# Fitting a helical minibinder against a bacterial β-sheet

How does a helix grip a surface where greasy and polar groups lie side by side? This site on holo-[acyl-carrier-protein] synthase from Enterococcus faecalis consists mostly of β-strands, mixing isoleucines and glycines with serine, threonine and glutamine. A binder has to cover the hydrocarbon without leaving polar groups stranded away from water.

Target sequence: MIKGIGIDAVELSRIKPIVEKQGSFIQRVLTPNELTLFEKLSTKRQIEFLAGRFACKEAFSKAWGTGIGKVGLQDIEVLTEKTGAPYVANSPHNGKVFVSITHTETMAIAQIVLESE

Starting minibinder, 65 residues: GEDEDDREEIIVEIFIDLLKTLFRVLGRYGVDEEDLRKQFRGMTEEEKIEELERYAEAAQKALRR

Predicted complex (target, then binder):
């Protein structure tokens, strides 16, 4: 049974200066494990990664229904399967969490579906 | 060019796929995908995102009641 759904999009142009200037936003959004993945990437892929993870966490908040900081960015952890597919490794949801992250040349788009236990 | 047209079609397909998930949540089946493609082709990326977000909000409200 689907309990929640959320979609969010983040402009890559918003993220690019943050990555290039190594702003504190990076560590506010990414968990330590996500940061380890991020640090190995080229600048172009870092921009896509950060934008995608941020969009995903915003989409999660919409699906969770708390949009006002009851779910922190560090409370959601999105890692990468061997296939390259993203998955939610940690979240406050006690059921299945499905994630899709894609991007165009200008946007990262994430969709979250929450299923009941 | 043809490469630009192909890229636009890929973008439109991404939005259609996301929207189909939302329609399943809303219990709407039998949607005319070609009509949706025509609508999205006429939108900027920002407009496409706004439309998708509006449908997602409607879907979330339907789940919550």
């Amino acid at each position: 049974m689907i309990k929640g759904i959320g979609i969010d999009a983040v402009e890559l142009s918003r993220i690019k200066p943050i990555v290039e200037k190594q702003g504190s936003f990076i560590q506010r959004v990414l968990t330590p494990n996500e940061l380890t993945l991020f640090e190995k990437l080229s600048t172009k892929r870092q921009i896509e990664f950060l934008a995608g993870r941020f969009a995903c966490k915003e989409a999660f908040s919409k699906a969770w229904g708390t949009g006002i900081g009851k779910v922190g960015l560090q409370d959601i952890e999105v890692l990468t399967e061997k296939t390259g597919a993203p998955y939610v490794a940690n979240s406050p949801h006690n059921g299945k969490v499905f994630v899709s992250i894609t991007h165009t040349e200008t946007m990262a788009i994430a969709q979250i579906v929450l299923e009941s236990e | 060019g043809e490469d630009e047209d192909d890229r636009e079609e890929i973008i439109v397909e991404i939005f259609i796929d996301l929207l189909k998930t939302l329609f399943r949540v809303l219990g709407r089946y039998g949607v005319d995908e070609e009509d949706l493609r025509k609508q999205f082709r006429g939108m900027t990326e920002e407009e496409k995102i706004e439309e998708l977000e509006r449908y997602a909000e409607a879907a979330q409200k339907a789940l919550r009641r």

Every structure and change in binding here comes from computation, not experiment. Each candidate is built on the baseline, the best design so far, and compared with it. All swaps are in the binder, which meets the target through helices 1 and 3.

## p.Arg7Phe + p.Phe15Trp

In helix 1, Arg7 forms a salt bridge with target Glu105, and Phe15 rests against target Ile109. Do these swaps cost us any binding?

Prediction: Yes, binding is lost, and the candidate is set aside. The binder cannot be placed reliably. The missing charge or tryptophan's bulk could be responsible.

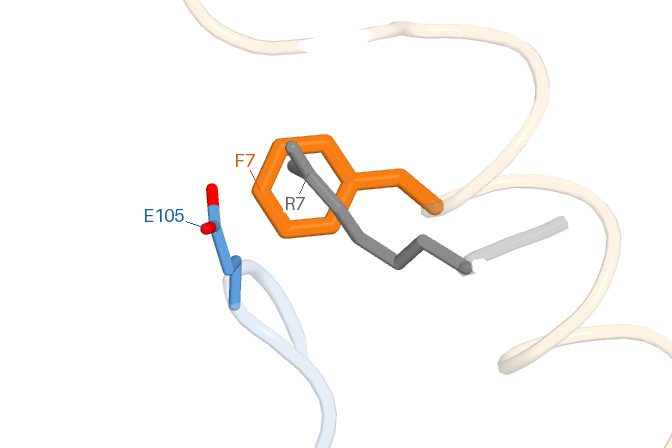
p.Arg7Phe beside target Glu105, with the old side chain gray, the new one orange and target residues blue. In every panel, a dashed line is a polar contact in that particular model; the text goes by what most predictions agree on, which may be fewer bonds.

## p.Arg24Tyr

Arg24, in helix 1, has no lasting contact with the target. If we introduce tyrosine, should the binder improve?

Prediction: Yes, improvement is expected, and this becomes the baseline. Tyr24 lies against target Ile2, probably extending the nonpolar interface with its ring. The gain comes even though binder Glu53 loses its salt bridge to target Lys62 and binder Gln60 stops leaning on target Ala63.

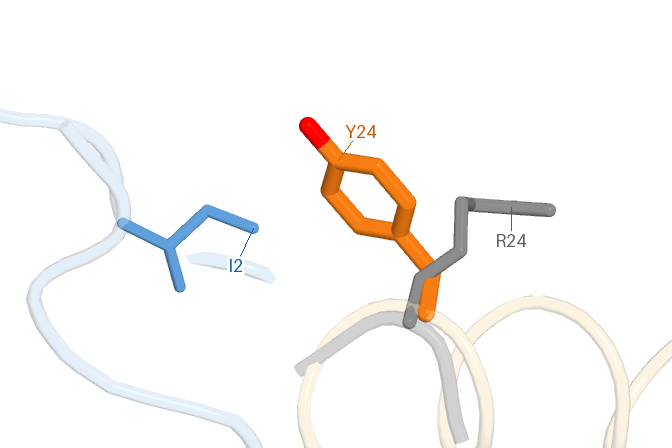
p.Arg24Tyr with target Ile2.

## p.Arg7Asn + p.Leu63Trp

Arg7 pairs with target Glu105, while Leu63, near the end of helix 3, covers target Ile2, Gly4 and Ile5. Is binding impaired by these swaps?

Prediction: Yes, severely. No dependable complex emerges. Tryptophan may fit poorly where leucine lies against the strand, but the swap at position 7 could also contribute.

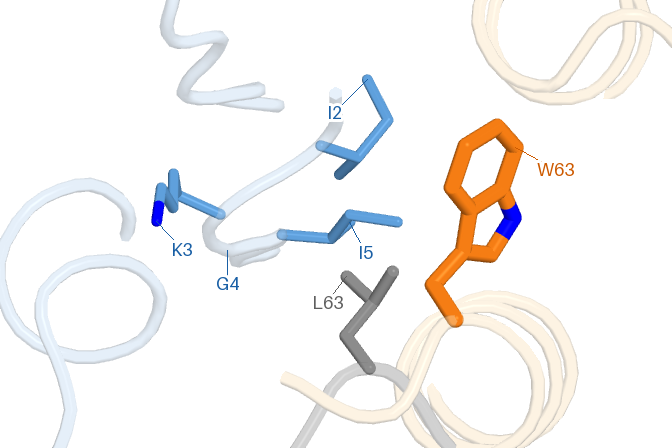
p.Leu63Trp with target Ile2, Lys3, Gly4 and Ile5.

## p.Glu45Thr + p.Leu63Ala

Glu45, in helix 3, hydrogen-bonds to target Thr104 and Thr106 and touches Met107. Leu63 meets target Ile2, Gly4 and Ile5. Does shortening both cost us anything?

Prediction: Yes, much binding is lost. The binder's position becomes uncertain. Alanine plausibly leaves the target's strand uncovered, though threonine's share of the loss is unknown.

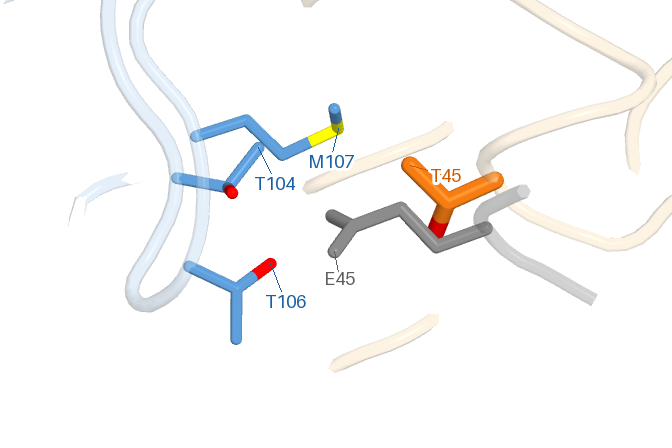
p.Glu45Thr with target Thr104, Thr106 and Met107.

## p.Ala56Leu + p.Gln60Arg

In helix 3, Ala56 sits against target Ile7, and Gln60 hydrogen-bonds to the target's backbone at Ile5, Lys62 and Ala63. Should we expect these swaps to help?

Prediction: No, expect a steep decline. The model finds no convincing arrangement. Leucine may crowd target Ile7, and arginine, which only donates hydrogen bonds, cannot fully mimic glutamine's amide.

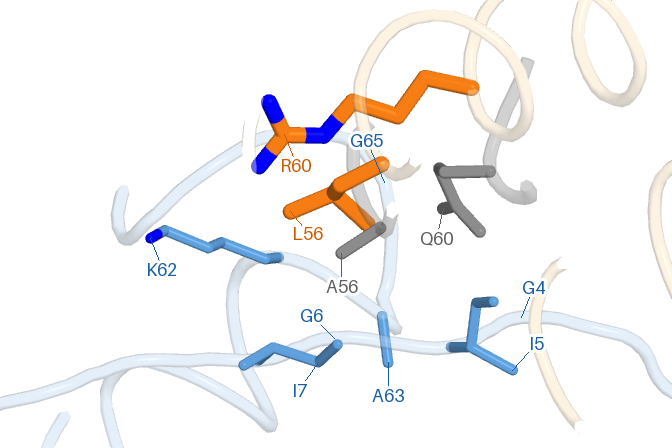
p.Ala56Leu + p.Gln60Arg with target Ile5, Ile7, Lys62 and Ala63.

## p.Ile16Ala + p.Leu18Met

In helix 1, Ile16 makes no persistent target contact, and Leu18 touches target Gln111. Is binding impaired by this pair?

Prediction: Not at all; it's enhanced, and both swaps enter the baseline. Met18 reaches target Ile7, Ser100 and Ile109 as well as Gln111, while Ala16 stays out of contact. Methionine's long, flexible chain is the likelier cause, though neither swap is tried alone.

Elsewhere, binder Phe15 gains contact with target Thr102. Binder Arg7 loses its salt bridge to target Glu105, and binder Gln60 its bond to the target's Lys62 backbone, so neither interaction looks essential.

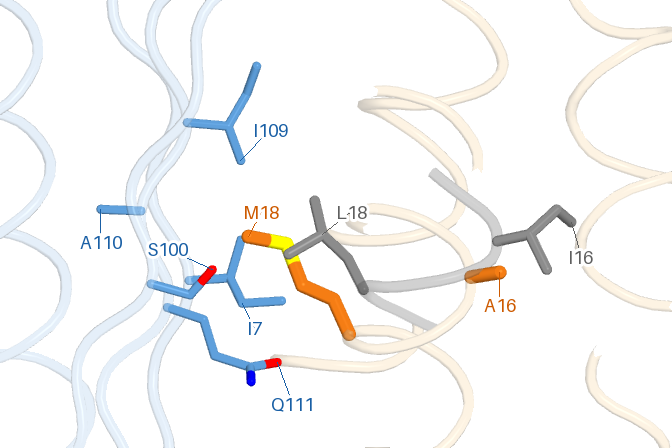
p.Ile16Ala + p.Leu18Met with target Ile7, Ser100, Ile109 and Gln111.

## p.Ala56Val

Ala56 presents just a methyl group to target Ile7. Does valine cost us anything here?

Prediction: Yes, a great deal of binding is lost. Val56 still touches target Ile7, so the contacts alone don't explain it. A larger side chain may hold the helix off the sheet, which would also fit the earlier leucine result, and valine is a poorer helix former than alanine.

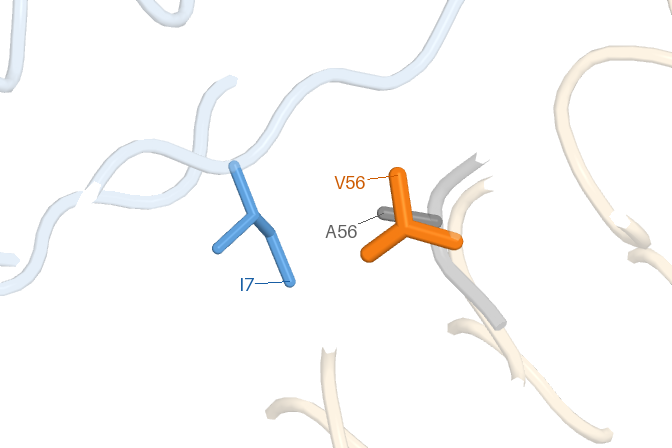
p.Ala56Val with target Ile7.

## p.Arg7Leu + p.Gln60His

Arg7 now hydrogen-bonds to the backbone of target His103, and Gln60 to that of target Ile5. If we replace both, should the binder improve?

Prediction: No, expect a decline. Leu7 makes no steady contact, and His60 bonds to the backbone of target Lys62 instead. Giving up either original hydrogen bond could account for the loss.

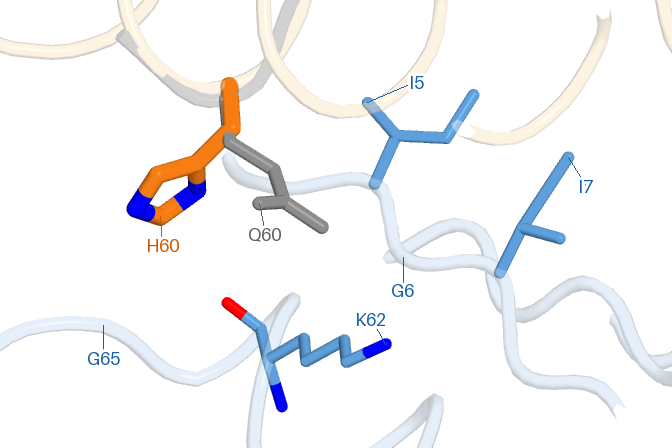
p.Gln60His with target Ile5, Gly6, Ile7, Lys62 and Gly65.

## p.Leu52Gln + p.Arg65Phe

Leu52, in helix 3, nestles against target Ile7; Arg65, at the binder's tail, has no regular partner. Is binding impaired by these swaps?

Prediction: Yes, badly. The binder has no trustworthy placement. Putting a polar amide against isoleucine is the more obvious suspect, although the new phenylalanine cannot be cleared.

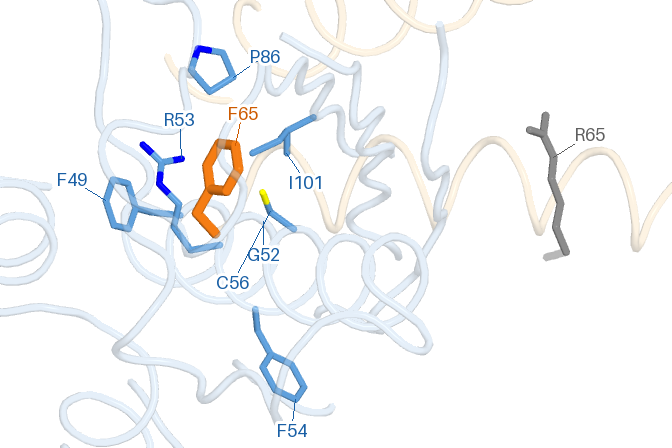
p.Arg65Phe, overlaid on the earlier design's pose, with target residues including Phe49, Arg53 and Phe54.

## p.Phe15His + p.Leu63Asp

Phe15 contacts target Thr102 and Ile109, and Leu63 lies over target Gly4 and Ile5. Does this pair cost us any binding?

Prediction: Yes, the loss is large. The complex is no longer modelled with confidence. Both swaps make nonpolar contacts more polar, and shielding aspartate's charge from water would be especially costly.

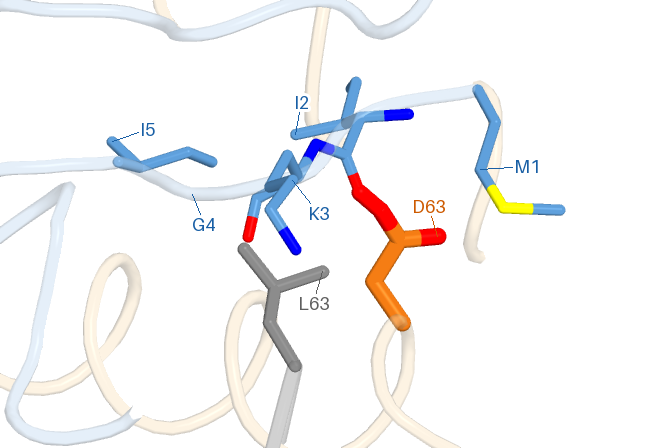
p.Leu63Asp with target Ile2, Lys3, Gly4 and Ile5.

## p.Ile49Val + p.Leu52Glu

In helix 3, Ile49 meets target Met107 and Ile109, and Leu52 meets target Ile7. Should we expect improvement from these swaps?

Prediction: No, expect a sharp decline. No clear binding mode remains. Glutamate, like glutamine before it, probably suits this greasy spot poorly, and the shorter valine may leave a gap.

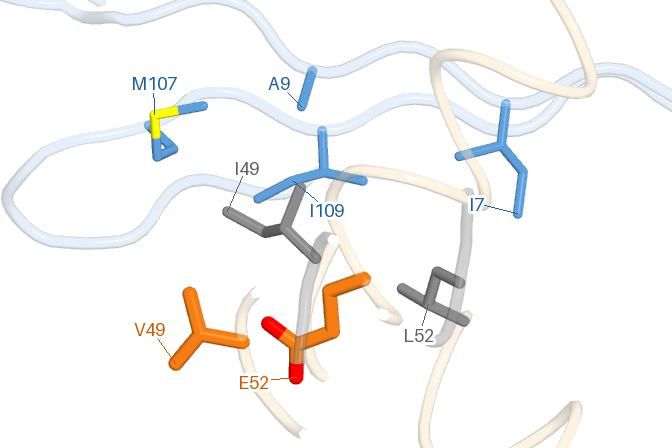
p.Ile49Val + p.Leu52Glu, overlaid on the earlier design's pose, with target Ile7, Ala9, Met107 and Ile109.

## p.Thr21Ile + p.Glu45Gln

Thr21, in helix 1, only grazes target Ile5, Gln111 and Val113. Glu45 hydrogen-bonds to target Thr104 and Thr106. Is binding impaired by changing both?

Prediction: Yes, heavily. The model cannot settle where the binder sits. Isoleucine may be too bulky, or the negative charge at position 45 may matter; this pair cannot separate the two.

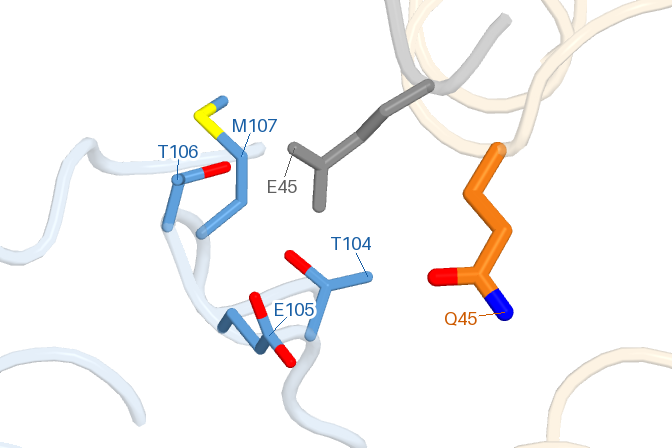
p.Glu45Gln with target Thr104, Glu105, Thr106 and Met107.

## p.Met18His + p.Glu45Asn

Met18 spans target Ile7, Ser100, Ile109 and Gln111, while Glu45 engages target Thr104 and Thr106. Do these swaps cost us anything?

Prediction: Yes, binding falls a long way. The docking is unreliable. A rigid, polar ring seems a poor substitute for methionine across the sheet, and position 45 again loses its charge.

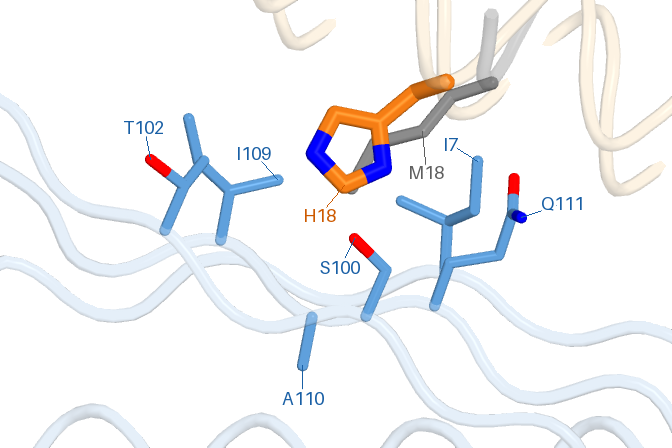
p.Met18His with target Ile7, Ser100, Ile109 and Gln111.

## p.Ala59His + p.Leu63Trp

Ala59, in helix 3, brushes target Ile5, and Leu63 covers target Gly4 and Ile5. If we enlarge both, should the binder improve?

Prediction: No, expect a major decline. There is no credible placement to inspect. The rings may overcrowd the strand, though tryptophan is again not tested on its own.

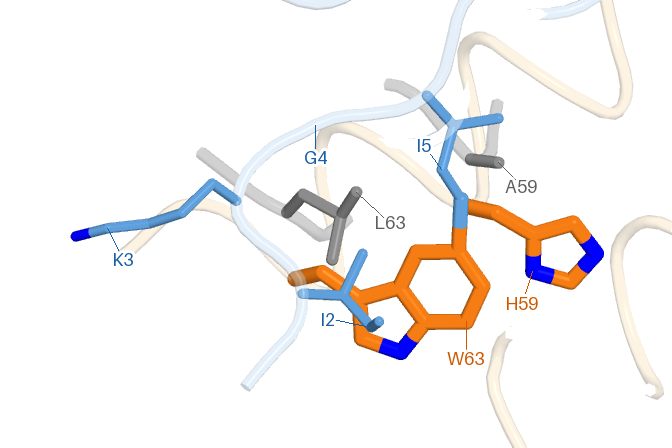
p.Ala59His + p.Leu63Trp with target Ile2, Lys3, Gly4 and Ile5.

## p.Val25Leu + p.Leu63Asn

Val25, in helix 1, touches target Ile2, close to where Leu63 meets target Gly4 and Ile5. Is binding impaired by this pair?

Prediction: Yes, greatly. The binder's orientation is left in doubt. Asparagine is roughly leucine's size but polar, so position 63 may need greasiness as well as fit. The extra bulk at position 25 could also hurt.

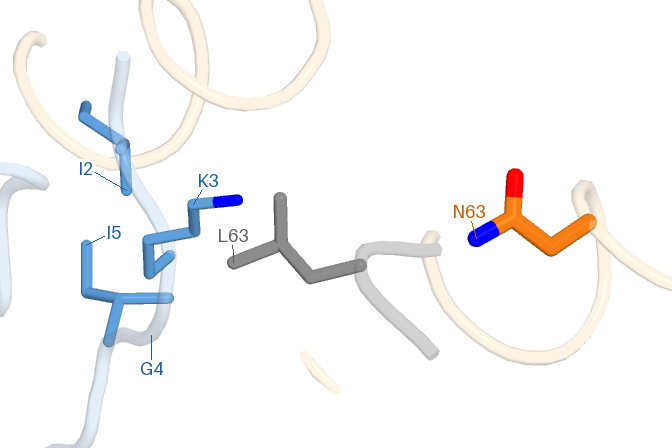
p.Leu63Asn, overlaid on the earlier design's pose, with target Ile2, Lys3, Gly4 and Ile5.

## p.Thr21Val + p.Leu22Asp

Thr21 skims target Ile5, Gln111 and Val113, and its neighbor Leu22 presses against target Ile5 and Ile7. Do these swaps cost us any binding?

Prediction: Yes, a large amount. Val21 settles against target Ile5, but Asp22 makes only glancing contact with target Ile5 and Gln111, and binder Met18 loses target Ile109. Binder Gln60 regains its bond to the target's Lys62 backbone. A charge in the nonpolar center is the likeliest cause of the loss.

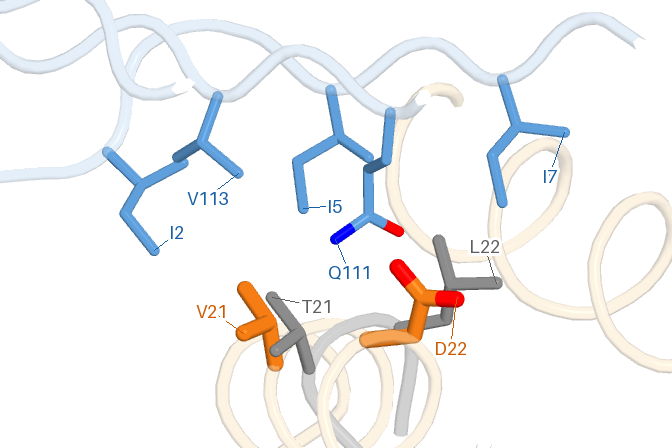
p.Thr21Val + p.Leu22Asp with target Ile5, Ile7, Gln111 and Val113.

## p.Leu22Ile

Leu22 bridges target Ile5 and Ile7. If we introduce its isomer, should the binder improve?

Prediction: No, expect no meaningful change; the baseline keeps leucine. Ile22 holds target Ile5 but not Ile7. Binder Phe15 and Tyr24 lose target Thr102 and Ile2, respectively, while binder Gln60 regains target Ala63 and the Lys62 backbone. The position seems to tolerate this change of shape, perhaps because it stays nonpolar.

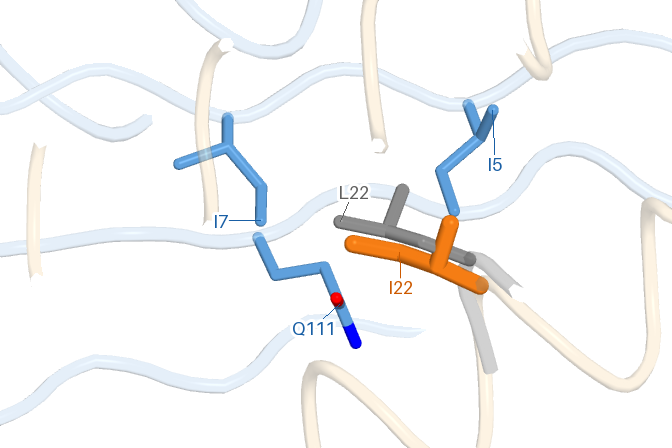
p.Leu22Ile with target Ile5, Ile7 and Gln111.

## p.Ala58Leu

Ala58, in helix 3, has no consistent contact with the target. Is binding impaired by leucine here?

Prediction: No, it's preserved, but with no gain the swap is not kept. Leu58 also stays clear of the target, which presumably explains why its bulk makes little difference.

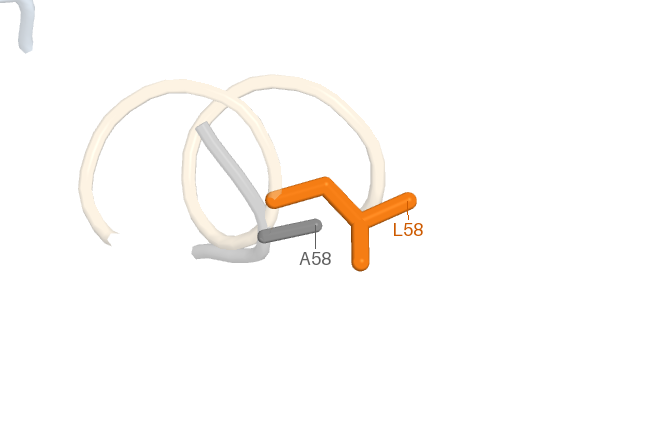
p.Ala58Leu, with no target residue near enough to draw.

## p.Phe15Met + p.Glu45Asp

Phe15 rests against target Thr102 and Ile109. Glu45 lies against target Thr104 and hydrogen-bonds to it and to Thr106. Does this pair cost us anything?

Prediction: No, it gains binding, and both swaps are kept. Met15 lightly touches target Thr102, Thr104 and Ile109. Asp45 still contacts target Thr104, without the hydrogen bonds, and binder Leu52 now reaches target Ile109. These contacts don't clearly explain the gain. Slimmer or shorter side chains may let the helices settle closer, but neither swap can be credited alone.

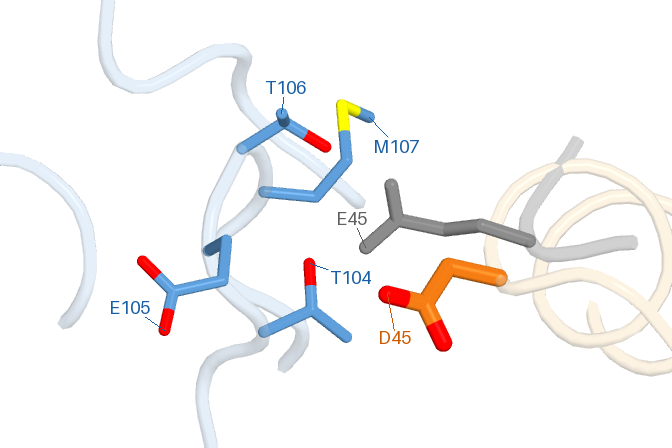
p.Glu45Asp with target Thr104, Glu105, Thr106 and Met107.

## The resulting design

The best design carries p.Phe15Met + p.Ile16Ala + p.Leu18Met + p.Arg24Tyr + p.Glu45Asp. It is predicted to bind far better than the start, with a confidently modelled interface.

Final sequence: GEDEDDREEIIVEIMADMLKTLFYVLGRYGVDEEDLRKQFRGMTDEEKIEELERYAEAAQKALRR

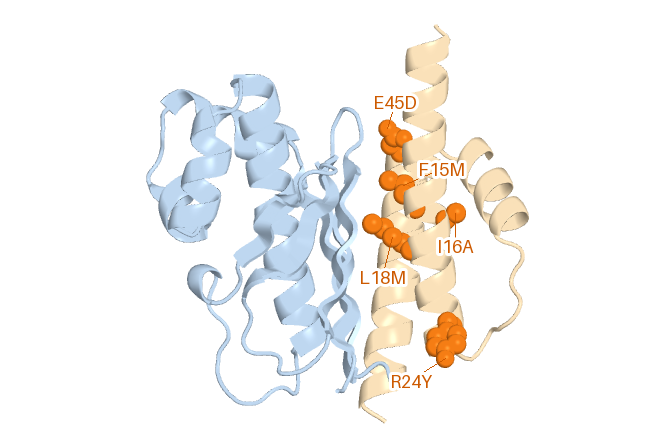
The whole final complex, with the target pale blue, the binder pale orange and side chains that differ from the start as orange spheres.

## What does this target want from a binder?

The predictions favor nonpolar side chains, closely matched in size to the sheet. On binder helix 1, that means flexible Met18 across target Ser100, Ile109, Ala110 and Gln111, leucine or isoleucine at position 22 against target Ile5, and Tyr24 and Val25 over target Ile2. Binder Ile11 and Ile14 cover target Thr104 and Thr102, but are never varied.

On binder helix 3, they favor Ile49 against target Met107 and Ile109, Leu52 against target Ile7 and Ile109, a small Ala56 over target Ile7, and Leu63 on target Gly4 and Ile5. Binder Gln60 supplies a hydrogen bond to the target's Ile5 backbone. An acidic residue appears preferable at position 45, beside target Thr104, with the best design pairing Asp45 and Met15.

The predictions argue against enlarging binder position 56, putting polar or charged groups at 18, 22, 52 or 63, and replacing Leu63 with something much larger or smaller. Apart from position 56, these warnings rest on paired swaps and are less certain. The starting salt bridges appear dispensable, and added bulk away from the target, at position 58, brings no predicted benefit.